# An antibody Fv against an Actinomycetes Rieske domain-containing protein

The binder covers a surface where acidic side chains and an exposed tryptophan lie beside loops bearing histidine, leucine and proline. The target is a Rieske domain-containing protein from Actinomycetes. Every structure and verdict here comes from computation, and none is measured at the bench.

Target: MSALPGPGIEPVKGRTWHRAGPLDRIPQDEGLVLGTVPRTSVFNCDGEVLCIDDTCTHEDYSLAEGWVEGCVVECTLHLAKFNLKTGAPVSPPATRAVATHPVATVGGDVYVALPVSYLVKSDLMKENSDGLA

Starting Fv: VH: EVQLVESGGGLVQPGGSLRLSCAASGFTITDVLMHWVRQAPGKGLEWVGLILPKYGVTIYDPKFQDRATISADNSKNTAYLQMNSLRAEDTAVYYCARFDPLSPSYWGQGTLVTVSS VL: DIQMTQSPSSLSASVGDRVTITCRASRDVKKYLNWYQQKPGKAPKVLIYYASNLGEGVPSRFSGSGSGTDYTLTISSLQPEDFATYYCLQDRRGIKTFGQGTKVEIK

Numbering runs sequentially along each chain. Each mutant is built on and compared with the template, the best design so far.

Mutant 1. The edits are heavy-chain I59V and light-chain R27V. The isoleucine rests on target L79, and the arginine on target W67. Should both be adopted, the target is predicted to be held about equally tightly, so the template stays. The heavy-chain valine only grazes L79, the light-chain valine still meets W67, and light-chain R92 loses its backbone hydrogen bond to target T76. Neither original side chain seems essential.

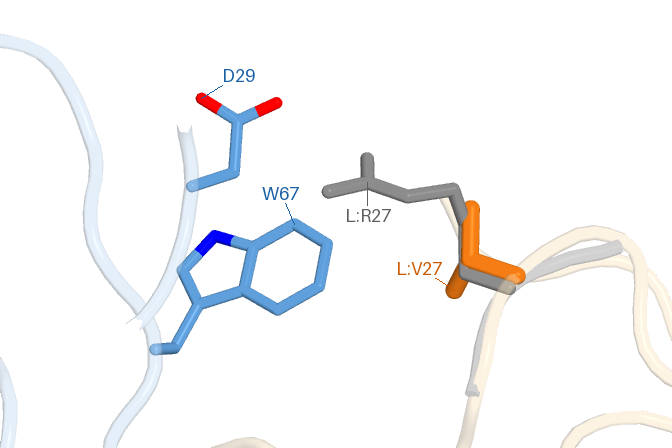
Light-chain R27V near target D29 and W67, with the old side chain gray, the new one orange and target residues blue. Throughout, dashed lines are the polar contacts of just the one model drawn; some don't hold up in repeat predictions, and the text doesn't count them.

Mutant 2. Next come heavy-chain Y55W and light-chain N53S. The tyrosine hydrogen-bonds to target H58 and lies against P92 and P93, while the asparagine has no steady contact. Predicted call: enhances binding. This becomes the template. Tryptophan gives up the hydrogen bond, keeps the prolines and reaches target T95; the serine stays off the target. A broader ring plausibly suits the prolines, though neither edit is tested alone.

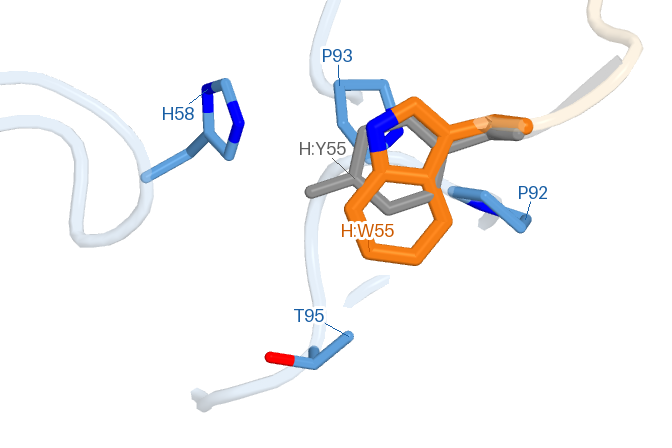
Heavy-chain Y55W with target H58, P92, P93 and T95.

Mutant 3. Heavy-chain L52F changes a leucine lying against target P93, and light-chain G94Y a glycine whose backbone hydrogen-bonds to target E74. If these edits are made, predicted binding is far poorer, and both are dropped. No reliable placement on the target emerges. Either new ring could be crowding a snug site.

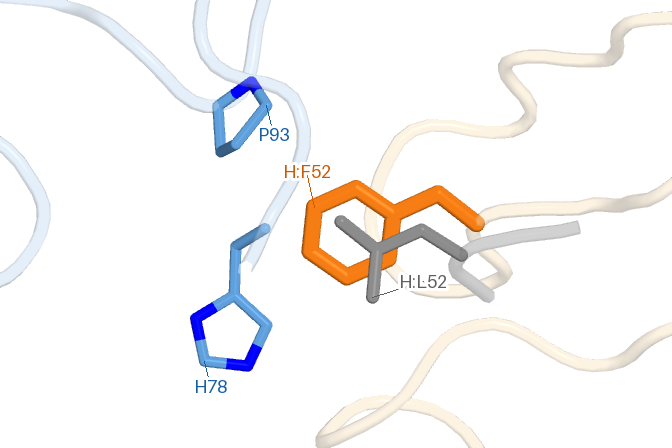
Heavy-chain L52F, overlaid on the template's pose, with target H78 and P93.

Mutant 4. The light chain takes R27I, Y32Q, Y50L and G94N. R27 touches target W67, Y32 hydrogen-bonds to target Y61 and E65 and leans on Y61 and T76, and G94 bonds to target E74. Y50 has no steady partner. Introduced together, these edits are a large predicted setback, and none is kept. The complex is too uncertain to read. Losing the Y32 ring or the flexibility of G94 could be responsible.

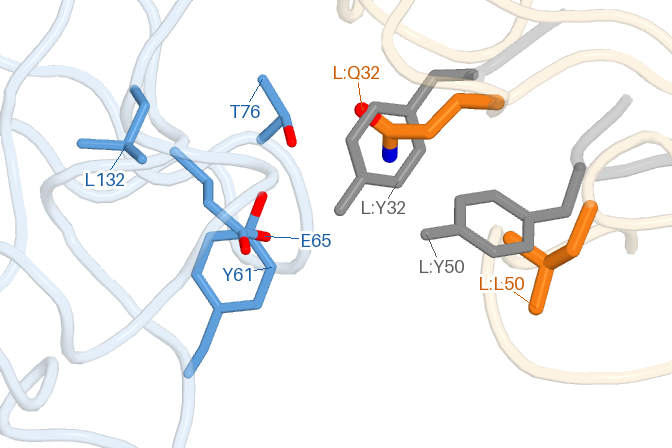
Light-chain Y32Q and Y50L with target Y61, E65, T76 and L132.

Mutant 5. Light-chain Y50F and R92N are paired. Y50 lacks a steady contact, whereas R92 hydrogen-bonds to the backbone of target E65 and G66 and, through its own backbone, to T76. Against the template, the prediction logs as far worse, so the pair is discarded. The Fv finds no convincing position. R92N is the likelier cause, since asparagine lacks arginine's reach and charge.

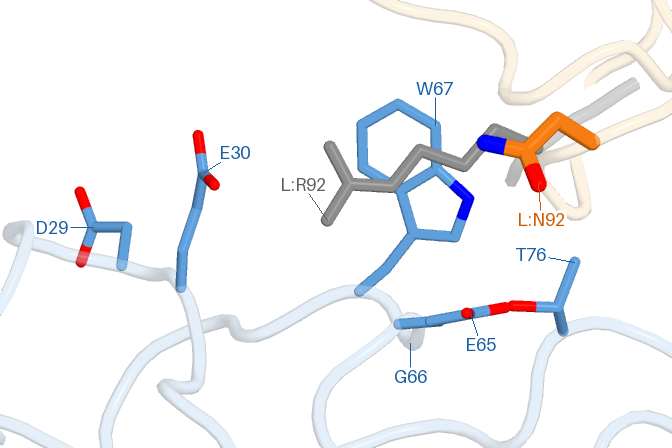
Light-chain R92N with target D29, E30, E65, G66, W67 and T76.

Mutant 6. Heavy-chain F99L joins light-chain G55A, D91N and I95L. Of the old residues, only D91 meets the target, brushing T76. Computed for this set: tighter binding, and all four enter the template. The edited positions gain no contacts, but their surroundings shift. Heavy-chain D31 makes a backbone hydrogen bond to target H78, light-chain R27 a salt bridge to target E30, and light-chain Y32 settles against target E65. Light-chain D28 no longer crowds the like-charged E30. Removing an acid near an acidic surface may help, as may altered loop packing.

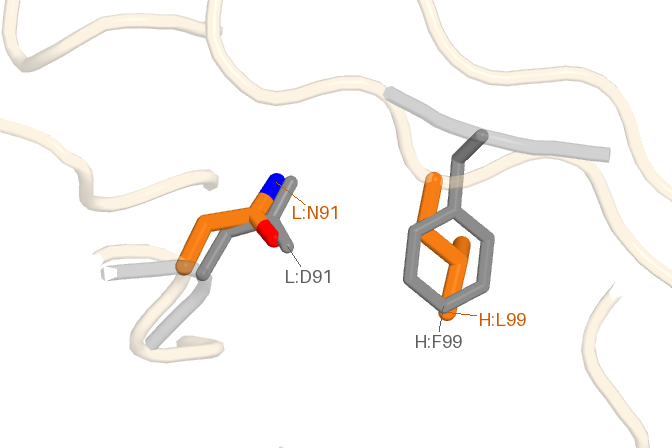
Light-chain D91N and heavy-chain F99L, with no target residue close enough to draw.

Mutant 7. The edits are heavy-chain D31G and L52V with light-chain Y32I and R92L. On the target, D31 bonds to H78, L52 touches H78 and P93, and Y32 engages E65 and T76. R92 bridges to E30, bonds to the E65 and G66 backbone and lies along W67. Should these be adopted, the target is expected to be held far more weakly, so the template stands. No dependable pose results. Aliphatic replacements cannot supply the side-chain hydrogen bonds of Y32 and R92, which may explain the loss.

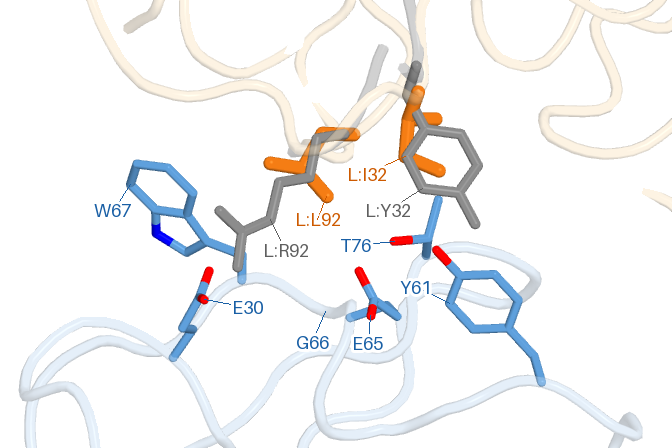
Light-chain R92L and Y32I with target E30, Y61, E65, G66, W67 and T76.

Mutant 8. Here heavy-chain V57S accompanies light-chain G94M. The valine sits against target P92, and the glycine holds its backbone bond to target E74. Predicted call: reduces binding. Neither is kept. Methionine preserves that bond and adds contact with target E74, L77, H78 and L79, while serine only skims L79 and P92. Heavy-chain D31 and L52 lose target H78, and heavy-chain W55 loses target T95. The added bulk may displace the heavy chain, or serine may anchor it poorly.

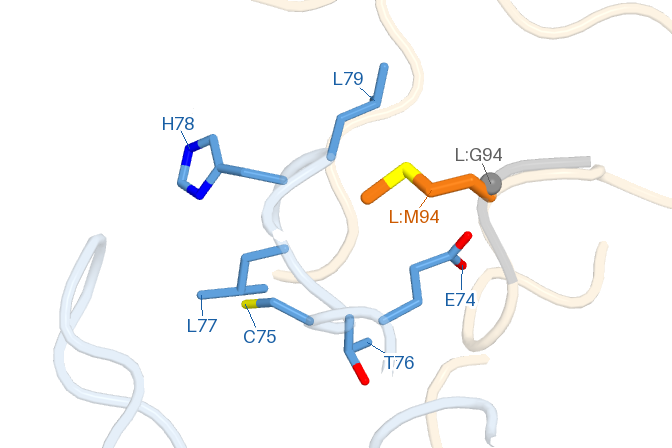
Light-chain G94M with target E74, C75, T76, L77, H78 and L79.

Mutant 9. The light chain receives R27L, Y32N, R92K and G94P. Both arginines engage target E30, W67 and nearby backbone, Y32 meets target E65 and T76, and G94 bonds to target E74. If these edits are made, binding is likely to be much poorer, and they are set aside. The modelled placement is unreliable. Lysine keeps the charge but not arginine's spread of hydrogen-bond donors, and proline has no backbone NH; either could contribute.

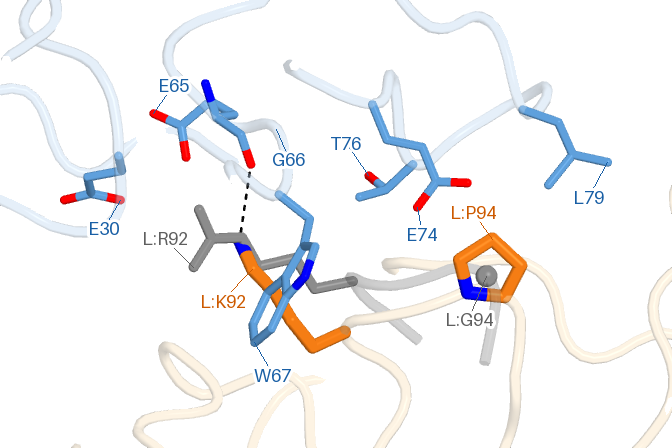
Light-chain R92K and G94P with target E30, E65, G66, W67, E74, T76 and L79.

Mutant 10. Light-chain R92D and R93Y replace neighboring arginines that touch target W67 and form salt bridges to target E30 and E69, respectively. Introduced into the template, the pair is a severe predicted setback and goes no further. No trustworthy complex forms. Removing both positive charges and adding an acid probably sets the loop against this acidic patch.

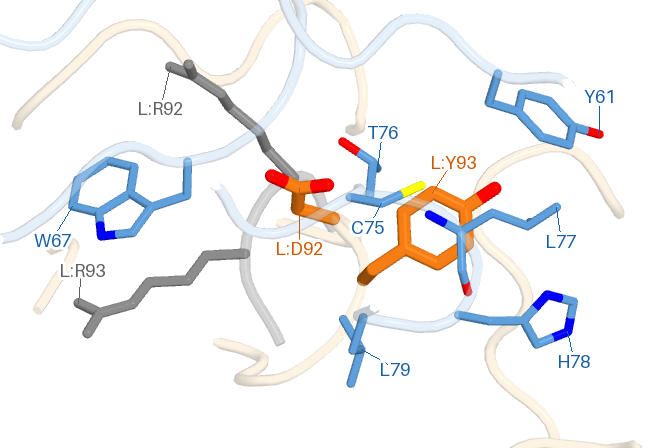
Light-chain R93Y and R92D, overlaid on the template's pose, with target residues including Y61, W67 and T76.

Mutant 11. The heavy chain takes L50F, L52T, V57D and L102F. L50 covers target L79, L52 meets target H78 and P93, V57 meets target P92, and L102 has no steady contact. The prediction logs as far worse than the template, which is retained. The binding position is left unresolved. Polar groups facing the prolines seem a poor match, though the new rings may also interfere.

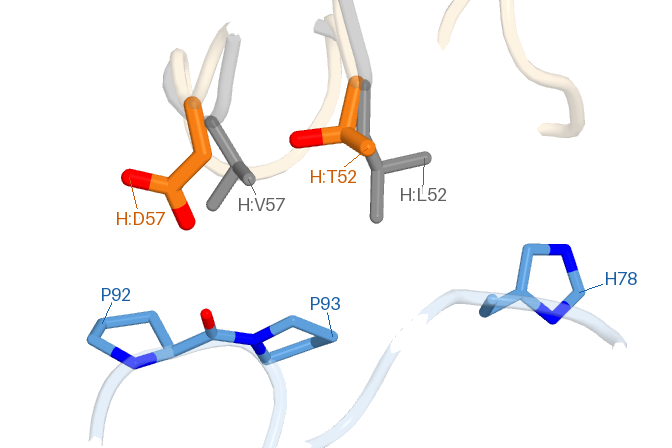
Heavy-chain L52T and V57D, overlaid on the template's pose, with target H78, P92 and P93.

Mutant 12. Light-chain R27Y and R92Y exchange the arginines that bridge to target E30 and flank W67. Computed for the pair: much weaker binding, so neither carries forward. Both tyrosines still touch W67, with Y27 hydrogen-bonding to E30 and Y92 to the target backbone from E65 to W67. However, their salt bridges are gone, and heavy-chain D31 and L52 lose target H78. Neutral contacts apparently cannot replace the charge. Mutant 1 tolerates losing R27 on an earlier template, which points toward R92.

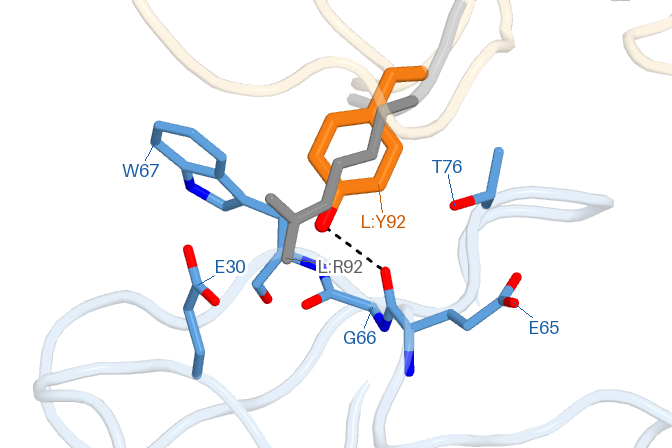
Light-chain R92Y with target E30, E65, G66, W67 and T76.

Mutant 13. Heavy-chain W55Y, L102K and P104K come with light-chain G94A. W55 spans target P92, P93 and T95, G94 bonds to target E74, and the other two have no steady contact. Should this set be adopted, the predicted hold is weaker, so the template remains. K102 touches target Y61 and bridges to E65, K104 finds no partner, and A94 keeps the backbone bond. Y55 retains only P93, and neighboring heavy-chain residues lose target H78 and P92. The smaller ring or the added alanine methyl may outweigh the new bridge.

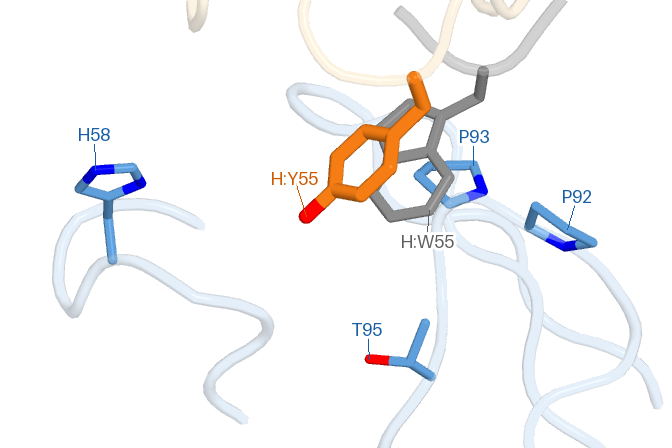
Heavy-chain W55Y with target H58, P92, P93 and T95.

Mutant 14. Heavy-chain L102K is paired with light-chain K96R, and neither old residue steadily touches the target. Predicted call: enhances binding. Both join the template. K102 forms a salt bridge to target E65 and R96 stays out of contact, although light-chain D28 again nears target E30. The bridge is the likeliest source of the gain, which suggests that mutant 13 suffers from its other edits.

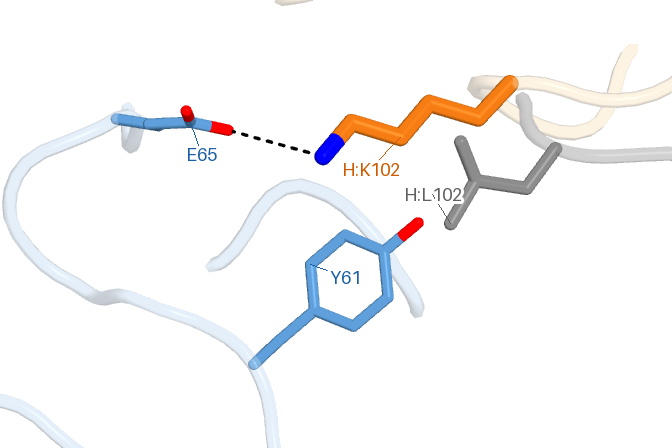
Heavy-chain L102K with target Y61 and E65.

Mutant 15. The edits are heavy-chain I59T and light-chain R27K. I59 grazes target E74 and L79, while R27 bonds to the target D29 and V68 backbone, bridges to E30 and touches W67. If both are made, binding is likely to be comparable, and the template stays. T59 loses contact, K27 keeps only W67, and heavy-chain L33 picks up target H78. The polar contacts of R27 appear dispensable.

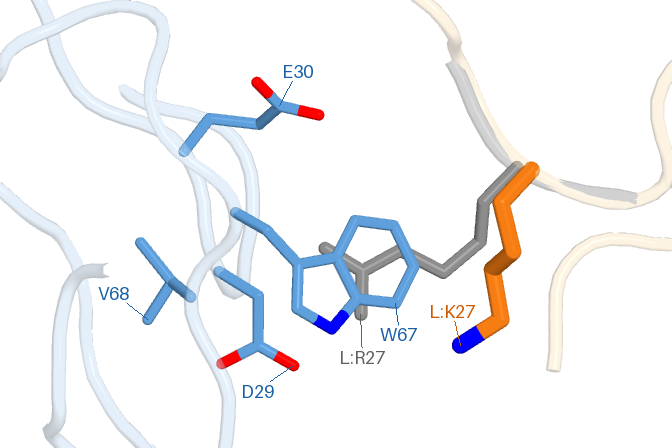
Light-chain R27K with target D29, E30, W67 and V68.

Mutant 16. Heavy-chain P101T alters a proline resting on target L77, and light-chain D28A an acid close to target E30. Introduced together, they are a roughly neutral change for predicted binding and are not kept. T101 hydrogen-bonds to target Y61 and touches T76, A28 brushes E30 and W67, and light-chain K30 bonds to the target G31 and A64 backbone. These contacts do not explain why nothing improves.

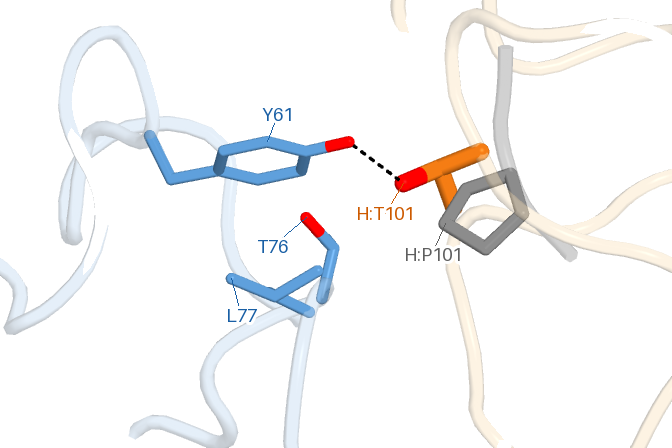
Heavy-chain P101T with target Y61, T76 and L77.

The best design is mutant 14, carrying heavy-chain Y55W, F99L and L102K with light-chain N53S, G55A, D91N, I95L and K96R. Its interface is confidently modelled, and its predicted binding is far better than at the start.

Final Fv: VH: EVQLVESGGGLVQPGGSLRLSCAASGFTITDVLMHWVRQAPGKGLEWVGLILPKWGVTIYDPKFQDRATISADNSKNTAYLQMNSLRAEDTAVYYCARLDPKSPSYWGQGTLVTVSS VL: DIQMTQSPSSLSASVGDRVTITCRASRDVKKYLNWYQQKPGKAPKVLIYYASSLAEGVPSRFSGSGSGTDYTLTISSLQPEDFATYYCLQNRRGLRTFGQGTKVEIK

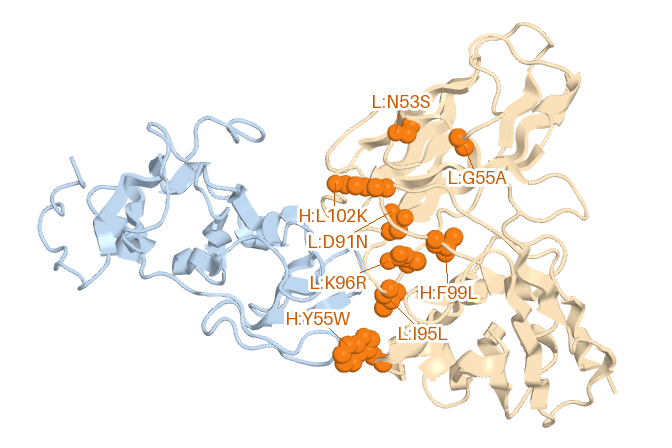
The final complex, with the target pale blue, the binder pale orange and side chains that differ from the start as orange spheres.

The predictions favor positive charge facing the target's acids: light-chain R92 and K30 at E30, light-chain R93 at E69, and heavy-chain K102 at E65. They also favor light-chain Y32 against target E65 and T76, and glycine at light-chain 94 beside target E74. Around target H78, L79, P92 and P93, they favor nonpolar side chains, namely heavy-chain L50, L52, V57 and a broad W55. Light-chain 27 and 28 and heavy-chain 59 and 101 look more tolerant.

Every mutant replacing light-chain R92, Y32 or G94, or heavy-chain L52 or V57, is predicted to bind worse, although none of these edits is tested alone. The changes to avoid are those that strip charge from the light-chain 92 and 93 pair, add bulk at light-chain 94, or put small polar groups against the target's prolines.